Designing an antibody Fv against a VPS37 C-terminal domain-containing protein

The target is a VPS37 C-terminal domain-containing protein from Platyhelminthes, possibly a single domain of it: MSGNQDDIDDKEQGNIQSSASVLSDISILNIAKALTENDMRVFLLLNIPLTICINNYEEMRTFNQREAAFSQKTLMYWKKLRETVKDDIKIAELEYALRQSDHKELADILVERNRMNLEITRDLLQK

The starting Fv, with each chain numbered sequentially, is: VH: EVTLKESGPALVKPTQTLTLTCTFSGFSLSKNFFAVGWIRQPPGKALEWLANIISGDIKQYNPSLKNRLTISKDTSKNQVVLTMTNMDPVDTATYYCARISAKGDEVWGQGTMVTVSS VL: DIQMTQSPSSLSASVGDRVTITCLASEDIKKVLAWYQQKPGKAPKLLIYAADKLASGVPSRFSGSGSGTDYTLTISSLQPEDFATYYCQQYATTPYTFGGGTKVEIK

Here is the predicted structure of the unmutated complex.
Amino acid sequence: MSGNQDDIDDKEQGNIQSSASVLSDISILNIAKALTENDMRVFLLLNIPLTICINNYEEMRTFNQREAAFSQKTLMYWKKLRETVKDDIKIAELEYALRQSDHKELADILVERNRMNLEITRDLLQK
Amino acid sequence: EVTLKESGPALVKPTQTLTLTCTFSGFSLSKNFFAVGWIRQPPGKALEWLANIISGDIKQYNPSLKNRLTISKDTSKNQVVLTMTNMDPVDTATYYCARISAKGDEVWGQGTMVTVSS
Amino acid sequence: DIQMTQSPSSLSASVGDRVTITCLASEDIKKVLAWYQQKPGKAPKLLIYAADKLASGVPSRFSGSGSGTDYTLTISSLQPEDFATYYCQQYATTPYTFGGGTKVEIK
């Protein structure tokens, strides 16, 4: 078993219309910044292919990038992969993955900001 | 050069527990990110994925077998271990371990044949 | 579970022939598909990953194509060492699943 995927890492800016504010590129990048390589479980619960996760992790290590680069690229891949799925479904999937991976506080922020139709900003996630 | 070798019993009786070990050479499980999978192939039949273990102790199991499978690692011995309970003659197969890669350089062990019979 | 239907189950061909093997997925797998070659008594060898990318050390006569649910492995000019069984595999969603195989035999 195994497969390899190394060319699905770009997302065109500005393609998103009528997206929920918590799923905006800024929101997704900030959520991902709160994640580390130890949060691979989040990505697998989102049904991101394992080889995409490995590729993005190895790229981070090869180019000596911060851990946030791995998480941000991987979650942006998920967003592109699921772009035709209804926003409420995607938000529910993300909430579940976060809660199952010991990110209860981040999941609570996601739900509350979504209810308010507001983006997730960096100040909400950092202490 | 990375190589993998499966080891375990060639013969198992029905209801017994099978334990297979995948030993890495040329690659350190303790020093590197890894993703390792187990795959089996009954004689003359197609391949069936069993389980993966990924760095951070993350595990994936084939749902049809998950109640029977346990995958674990022993990084001090550079090994990945698969345990399969309640063996049955239909589980007779060649068992492979493989290092999963994002690029086209995936590595498989040679495989080990396990026969389940009285 | 995503079922992979591979055809033909076997074929006979001569050295130099163009060979085409197809694989149908029961749902869109977004090119997250691999092709393997297996010779008797040996482990599978990765040929193609991501539907159309050539694995390390694999001759350029092998190519993959397809999208959505329909995928194809092509051998442009069959060589004696290519007589083997070929498998497709989807790795988009667990459980990862393989096709039933295509045995390519010498004519």
């Amino acid at each position: 078993m195994s497969g390899n995927q190394d060319d699905i890492d770009d997302k065109e800016q500005g393609n998103i219309q009528s997206s929920a504010s918590v799923l905006s590129d800024i929101s997704i990048l900030n959520i991902a910044k709160a994640l580390t390589e130890n949060d691979m479980r989040v990505f697998l619960l989102l049904n991101i292919p394992l080889t995409i996760c490995i590729n993005n992790y190895e790229e981070m290590r090869t180019f000596n990038q911060r851990e946030a680069a791995f998480s941000q690229k991987t979650l942006m891949y998920w967003k592109k992969l699921r772009e035709t799925v209804k926003d409420d479904i995607k938000i529910a999937e993300l909430e579940y993955a976060l809660r199952q991976s010991d990110h209860k506080e981040l999941a609570d922020i996601l739900v509350e900001r979504n209810r308010m139709n507001l983006e997730i900003t960096r100040d909400l996630l950092q202490k | 050069e990375v190589t993998l070798k499966e080891s375990g019993p060639a013969l198992v009786k029905p209801t017994q527990t099978l334990t297979l070990t995948c030993t890495f050479s040329g690659f350190s499980l303790s020093k590197n990110f890894f993703a390792v999978g187990w795959i089996r192939q009954p004689p003359g039949k197609a391949l069936e994925w069993l389980a993966n273990i990924i760095s951070g102790d993350i595990k994936q199991y084939n749902p049809s077998l998950k109640n029977r499978l346990t995958i674990s690692k022993d990084t001090s011995k550079n090994q990945v271990v698969l345990t399969m309970t309640n063996m049955d003659p239909v589980d007779t197969a060649t068992y492979y371990c493989a290092r999963i890669s994002a690029k086209g350089d995936e590595v498989w062990g040679q495989g080990t044949m396990v026969t389940v019979s009285s | 579970d995503i079922q992979m239907t591979q055809s033909p189950s076997s074929l006979s061909a001569s050295v130099g022939d163009r060979v085409t093997i197809t694989c149908l997925a029961s749902e869109d797998i977004k090119k997250v598909l691999a092709w393997y070659q297996q010779k008797p008594g040996k482990a599978p060898k990765l040929l193609i990953y991501a539907a159309d990318k050539l694995a390390s050390g694999v001759p350029s006569r092998f190519s993959g194509s397809g999208s959505g649910t329909d995928y194809t492995l092509t051998i442009s000019s069959l060589q004696p060492e290519d007589f083997a069984t070929y498998y497709c595999q989807q790795y988009a969603t667990t459980p990862y699943t393989f096709g039933g195989g295509t045995k390519v035999e010498i004519k």

All structures and binding effects here are computed, not measured, and may be mistaken.

1. Problem: Heavy-chain Lys103 in CDR-H3 hydrogen-bonds to target Asn55. Can we make K103L without losing binding? Solution: No, predicted binding drops sharply, and the parent stays. The design yields no reliable model of the complex. Leucine's side chain cannot donate a hydrogen bond, which probably contributes to the loss.

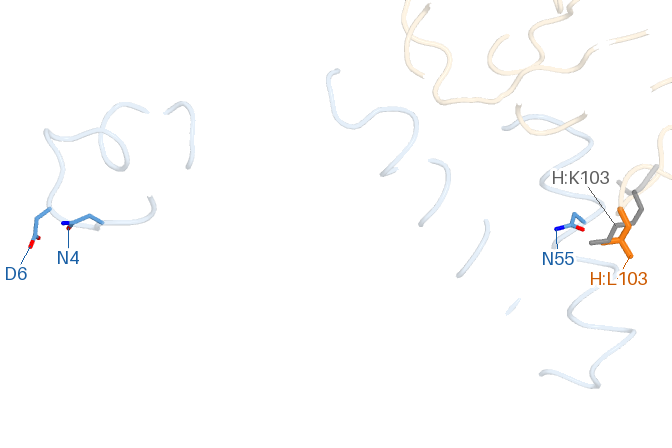
Heavy-chain K103L, with the old side chain in gray, the new one in orange, and target Asn4, Asp6 and Asn55 in blue. Throughout, dashed lines are the polar contacts of just the one model drawn; the discussion ignores those that don't recur across predictions.

2. Problem: Light-chain Tyr96 in CDR-L3 only grazes target Leu50. Imagine a design differing just by Y96W: how does its affinity compare? Solution: Predicted affinity is far higher, and this becomes the parent. Trp96 rests against target Leu50, and the binder shifts its position. The larger ring probably closes a gap beside this hydrophobic residue.

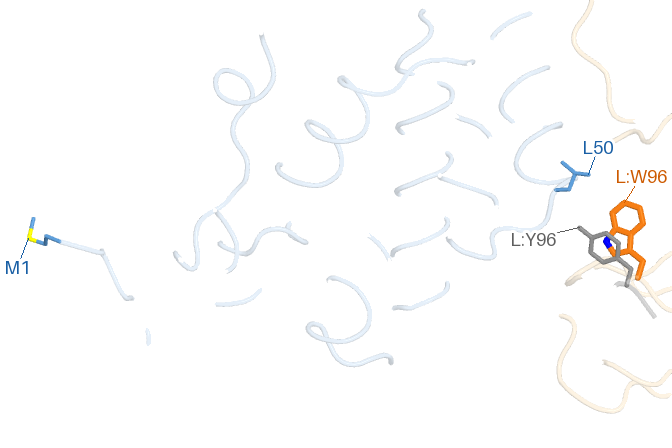
Light-chain Y96W, shown with target Met1 and Leu50.

3. Problem: Light-chain Trp96 now lies against target Leu50. With W96L, would the binder hold on more firmly? Solution: No, much less firmly in the prediction, so tryptophan stays. Leu96 makes no consistent target contact, and heavy-chain Lys103 loses its hydrogen bond to target Asn55. Being hydrophobic seems insufficient here without tryptophan's reach.

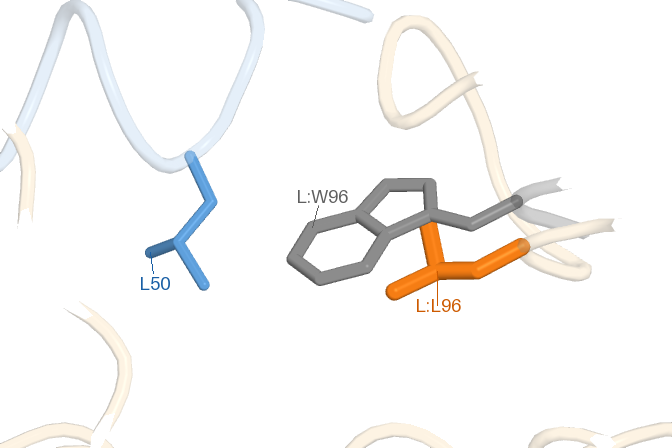
Light-chain W96L, shown with target Leu50.

4. Problem: Heavy-chain Ile58 in CDR-H2 contacts target Met40 and Arg41. If we swap in I58L, does the binder hold on any differently? Solution: Not really; predicted binding is about the same, and the parent stays. Leu58 keeps those contacts and adds target Leu44. Two aliphatic side chains of equal size apparently serve about equally well.

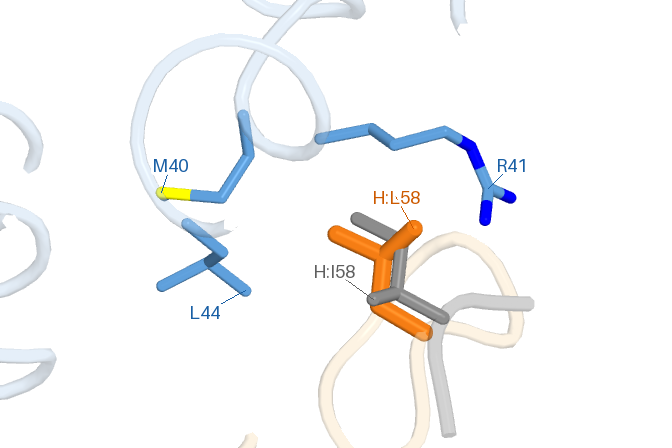
Heavy-chain I58L, shown with target Met40, Arg41 and Leu44.

5. Problem: Heavy-chain Ile100 in CDR-H3 sits against target Leu50. Is I100Y a help, a hindrance or neither? Solution: A major hindrance to predicted binding, so isoleucine stays. Tyr100 still meets target Leu50, as heavy-chain Ala35 now does, but heavy-chain Ala102 loses target Thr51. The bulky ring may disturb the way the loop fits.

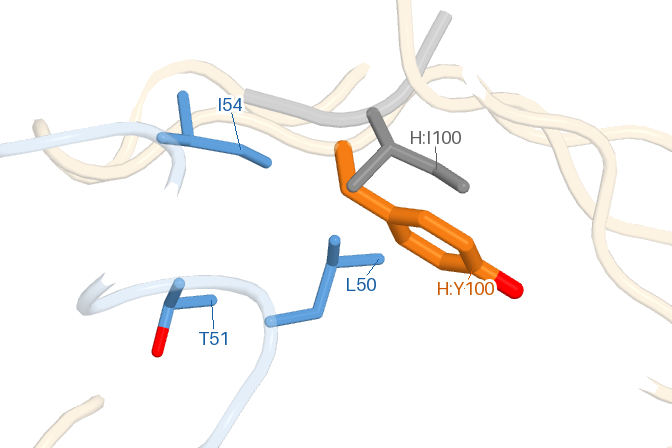
Heavy-chain I100Y, shown with target Leu50, Thr51 and Ile54.

6. Problem: Heavy-chain Asp57 in CDR-H2 just brushes target Arg41. Can we make D57N without sacrificing binding? Solution: Yes, binding is expected to hold steady, though the edit is not kept. Asn57 has the same marginal contact. Removing the negative charge matters little, which suggests the aspartate forms no important pairing with that arginine.

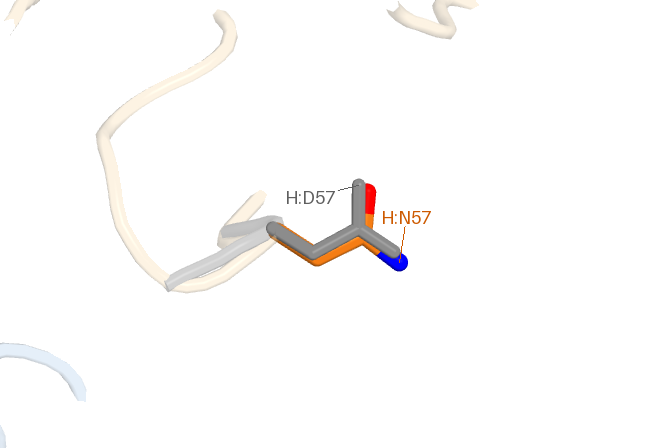
Heavy-chain D57N, with no target residue near enough to be drawn.

7. Problem: Heavy-chain Phe33 in CDR-H1 nestles against target Met40, Ile54 and Tyr57. How does the affinity of a design differing only by F33L compare? Solution: Predicted affinity is lower, and phenylalanine stays. Leu33 touches the same residues, so its partners alone do not explain the drop. An aromatic ring may cover this hydrophobic patch more fully.

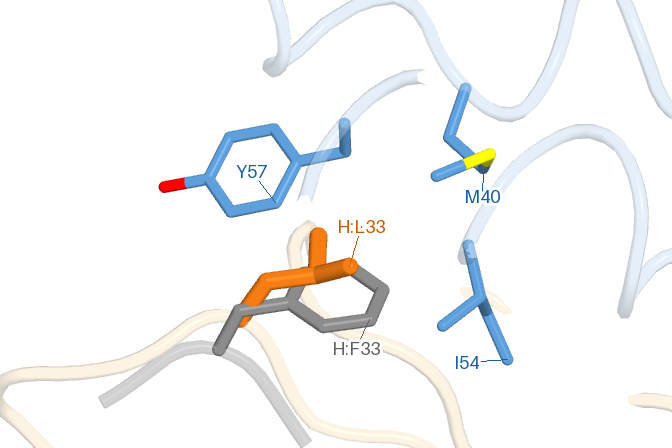
Heavy-chain F33L, shown with target Met40, Ile54 and Tyr57.

8. Problem: Heavy-chain Lys103 donates its hydrogen bond to target Asn55. Would K103R give a firmer hold? Solution: No, the predicted hold is weaker, and lysine stays. Arg103 forms a salt bridge with target Glu58 in place of the hydrogen bond. Since leucine also fares poorly, lysine's particular fit to target Asn55 seems to matter beyond its positive charge.

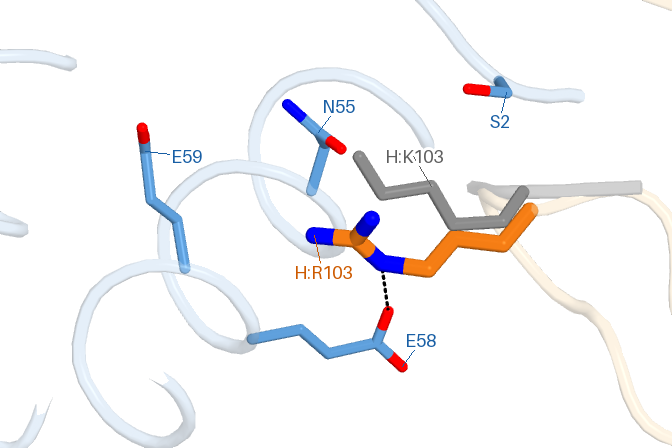
Heavy-chain K103R, shown with target Asn55, Glu58 and Glu59.

9. Problem: Light-chain Val32 in CDR-L1 touches target Pro49. Does swapping in V32L change the binder's hold? Solution: Yes, it is predicted to hold better, and this becomes the parent. Leu32 keeps target Pro49 and reaches target Ile52, while heavy-chain Gly56 gains a backbone hydrogen bond to target Arg41. The longer side chain probably fills more of this nonpolar surface and may help the binder settle.

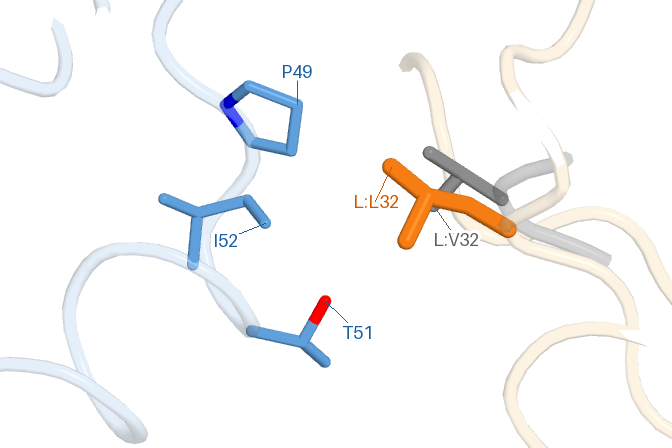
Light-chain V32L, shown with target Pro49, Thr51 and Ile52.

10. Problem: Heavy-chain Phe33 covers target Met40, Ile54 and Tyr57. What is your verdict on F33V: help, hindrance or neither? Solution: A large predicted hindrance, so the parent stays. Val33 retains only target Tyr57. Leucine is costly here and the smaller valine more so, suggesting that the side chain must span the whole patch.

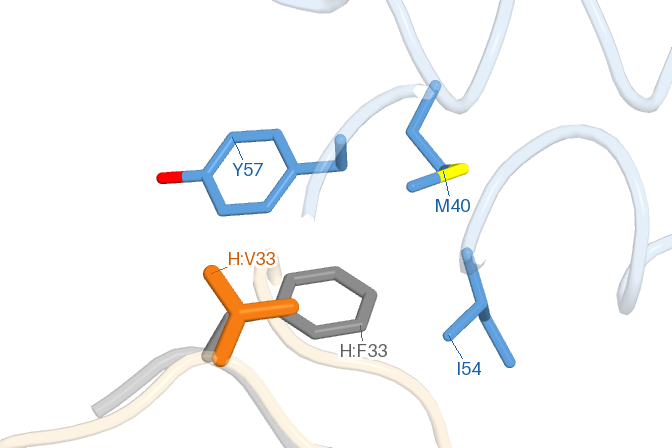
Heavy-chain F33V, shown with target Met40, Ile54 and Tyr57.

11. Problem: In the current parent, heavy-chain Ile58 contacts target Met40, Arg41 and Leu44. Can we order I58W without worrying about binding? Solution: No, binding is expected to drop, and isoleucine stays. Trp58 trades target Met40 for Leu45, and heavy-chain Gly56 loses its backbone hydrogen bond to target Arg41. A site that accepts leucine may be too tight for tryptophan.

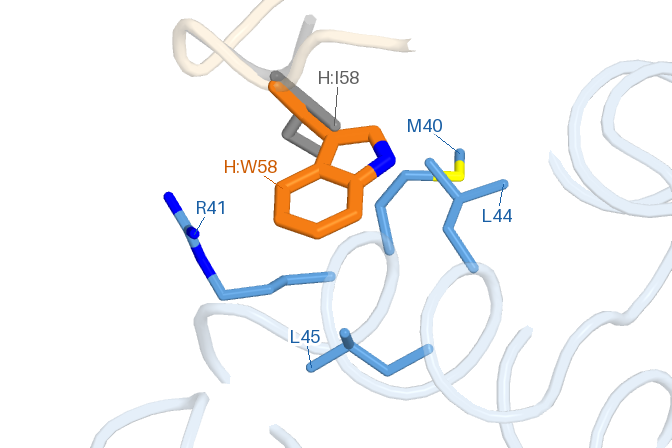
Heavy-chain I58W, shown with target Met40, Arg41, Leu44 and Leu45.

12. Problem: Light-chain Ala92 in CDR-L3 scarcely reaches target Pro49. Picture the parent with only A92F changed: how does its affinity compare? Solution: Computed affinity is higher, and this becomes the parent. Phe92 presses against target Pro49 and Leu81. Its ring probably buries hydrophobic surface that alanine's methyl group leaves uncovered.

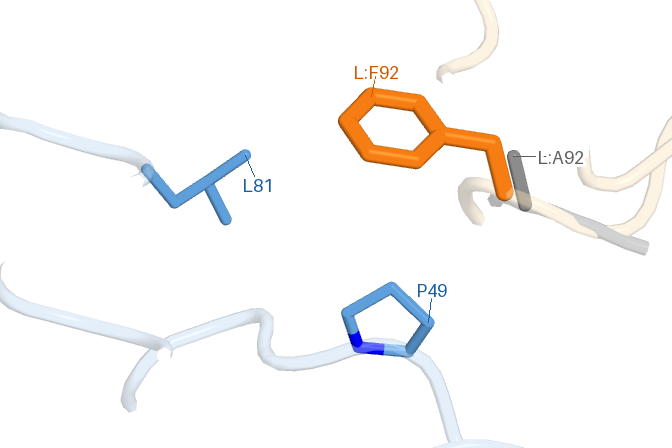
Light-chain A92F, shown with target Pro49 and Leu81.

13. Problem: In this parent, light-chain Leu32 leans on target Pro49. Would the binder grip more firmly with L32F? Solution: No, about as firmly as before in the prediction, so leucine stays. Phe32 contacts target Pro49 and Ile52. Growing beyond valine appears useful, but leucine may already supply all the bulk that helps.

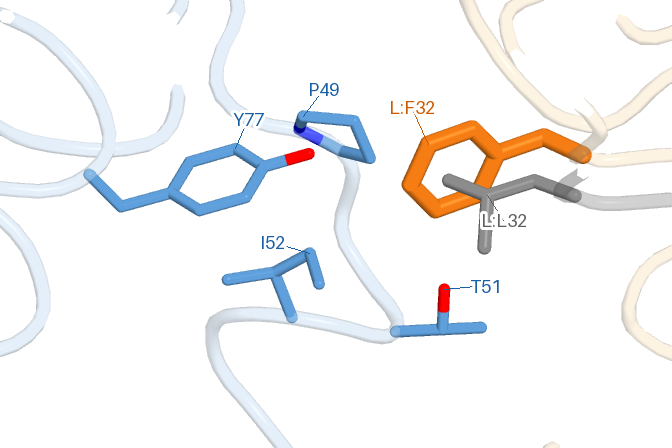
Light-chain L32F, shown with target Pro49, Thr51, Ile52 and Tyr77.

14. Problem: Light-chain Tyr91 in CDR-L3 rests on target Thr51. If we substitute Y91V, is the hold any different? Solution: Not really; modelled binding is similar, and the parent stays. Val91 only skims target Pro49 and Thr51, the binder repositions, and light-chain Leu32 picks up target Ile52. Either the ring contributes little or the rearrangement makes up for it.

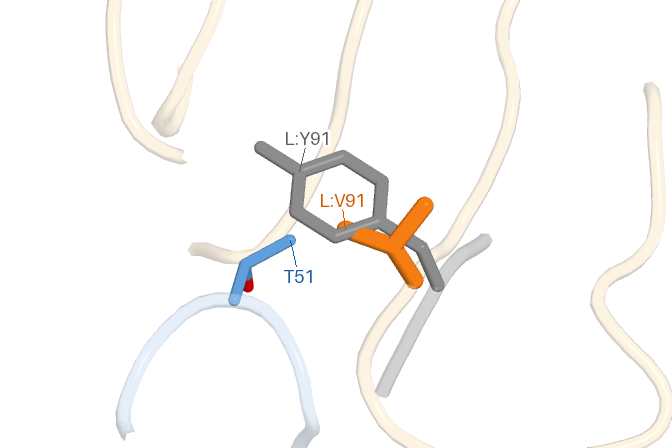
Light-chain Y91V, shown with target Thr51.

15. Problem: Heavy-chain Ala102 in CDR-H3 touches target Thr51, Ile54 and Asn55. Does A102Y help, hinder or do neither? Solution: It greatly hinders predicted binding, so alanine stays. Tyr102 contacts target Ile54, Asn55 and Glu58, and light-chain Leu32 gains target Ile52. However, heavy-chain Ile100 leaves target Leu50, and heavy-chain Gly56 and Lys103 lose their hydrogen bonds. The ring probably pries the heavy chain away from a snug fit.

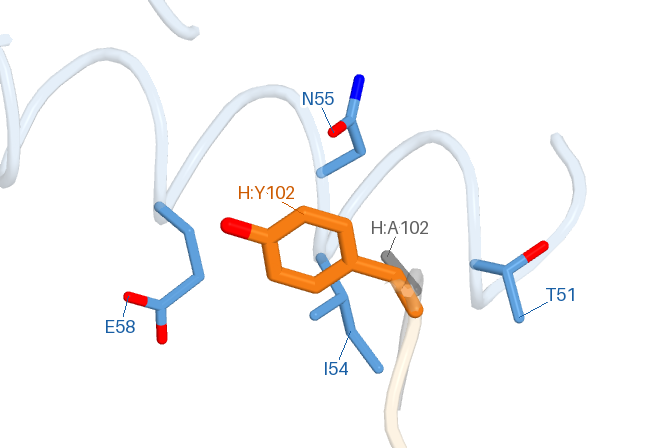
Heavy-chain A102Y, shown with target Thr51, Ile54, Asn55 and Glu58.

16. Problem: Light-chain Tyr91 still contacts target Thr51. Can we make Y91T and preserve binding? Solution: Yes, predicted binding holds steady, though the parent stays. Thr91 lightly brushes target Pro49 and Thr51, light-chain Leu32 gains target Ile52, and heavy-chain Ala102 loses target Thr51. With both valine and threonine tolerated, an aromatic ring seems dispensable here.

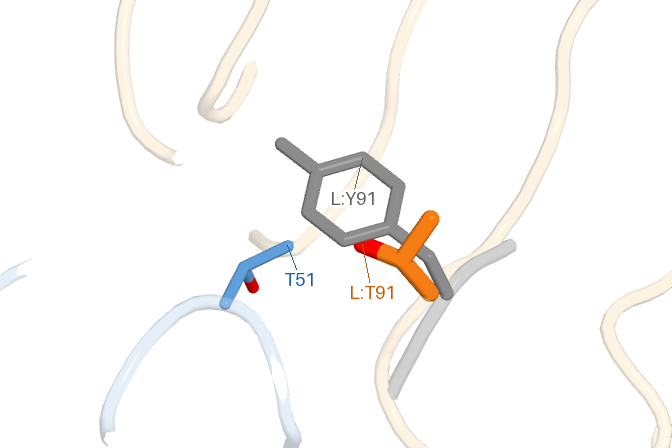
Light-chain Y91T, shown with target Thr51.

The best design carries light-chain Y96W, V32L and A92F. It is predicted to bind far better than the starting Fv, and its interface is modelled with confidence.

Its sequence is: VH: EVTLKESGPALVKPTQTLTLTCTFSGFSLSKNFFAVGWIRQPPGKALEWLANIISGDIKQYNPSLKNRLTISKDTSKNQVVLTMTNMDPVDTATYYCARISAKGDEVWGQGTMVTVSS VL: DIQMTQSPSSLSASVGDRVTITCLASEDIKKLLAWYQQKPGKAPKLLIYAADKLASGVPSRFSGSGSGTDYTLTISSLQPEDFATYYCQQYFTTPWTFGGGTKVEIK

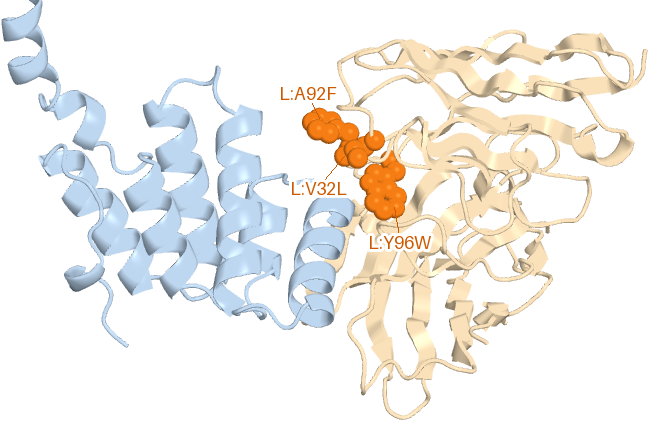
The whole final complex, with the target in pale blue, the binder in pale orange and the side chains that differ from the start as orange spheres.

On the light chain, the predictions favor hydrophobic side chains large enough to reach the target's nonpolar surface. That means tryptophan at 96 against target Leu50, phenylalanine at 92 against target Pro49 and Leu81, and leucine or phenylalanine at 32 against target Pro49. Light-chain position 91 accepts smaller residues with little predicted change.

On the heavy chain, they favor preserving the existing fit. Aromatic Phe33 spans target Met40, Ile54 and Tyr57. Isoleucine or leucine at 58 meets target Met40, Arg41 and Leu44, near the backbone hydrogen bond between heavy-chain Gly56 and target Arg41, while the charge at heavy-chain position 57 appears optional. In CDR-H3, aliphatic Ile100 meets target Leu50, small Ala102 fits against target Thr51, Ile54 and Asn55, and Lys103 hydrogen-bonds to that asparagine.

The predictions argue against shrinking heavy-chain Phe33 or light-chain Trp96, placing large aromatic rings at heavy-chain positions 58, 100 or 102, and replacing heavy-chain Lys103 with leucine or even arginine.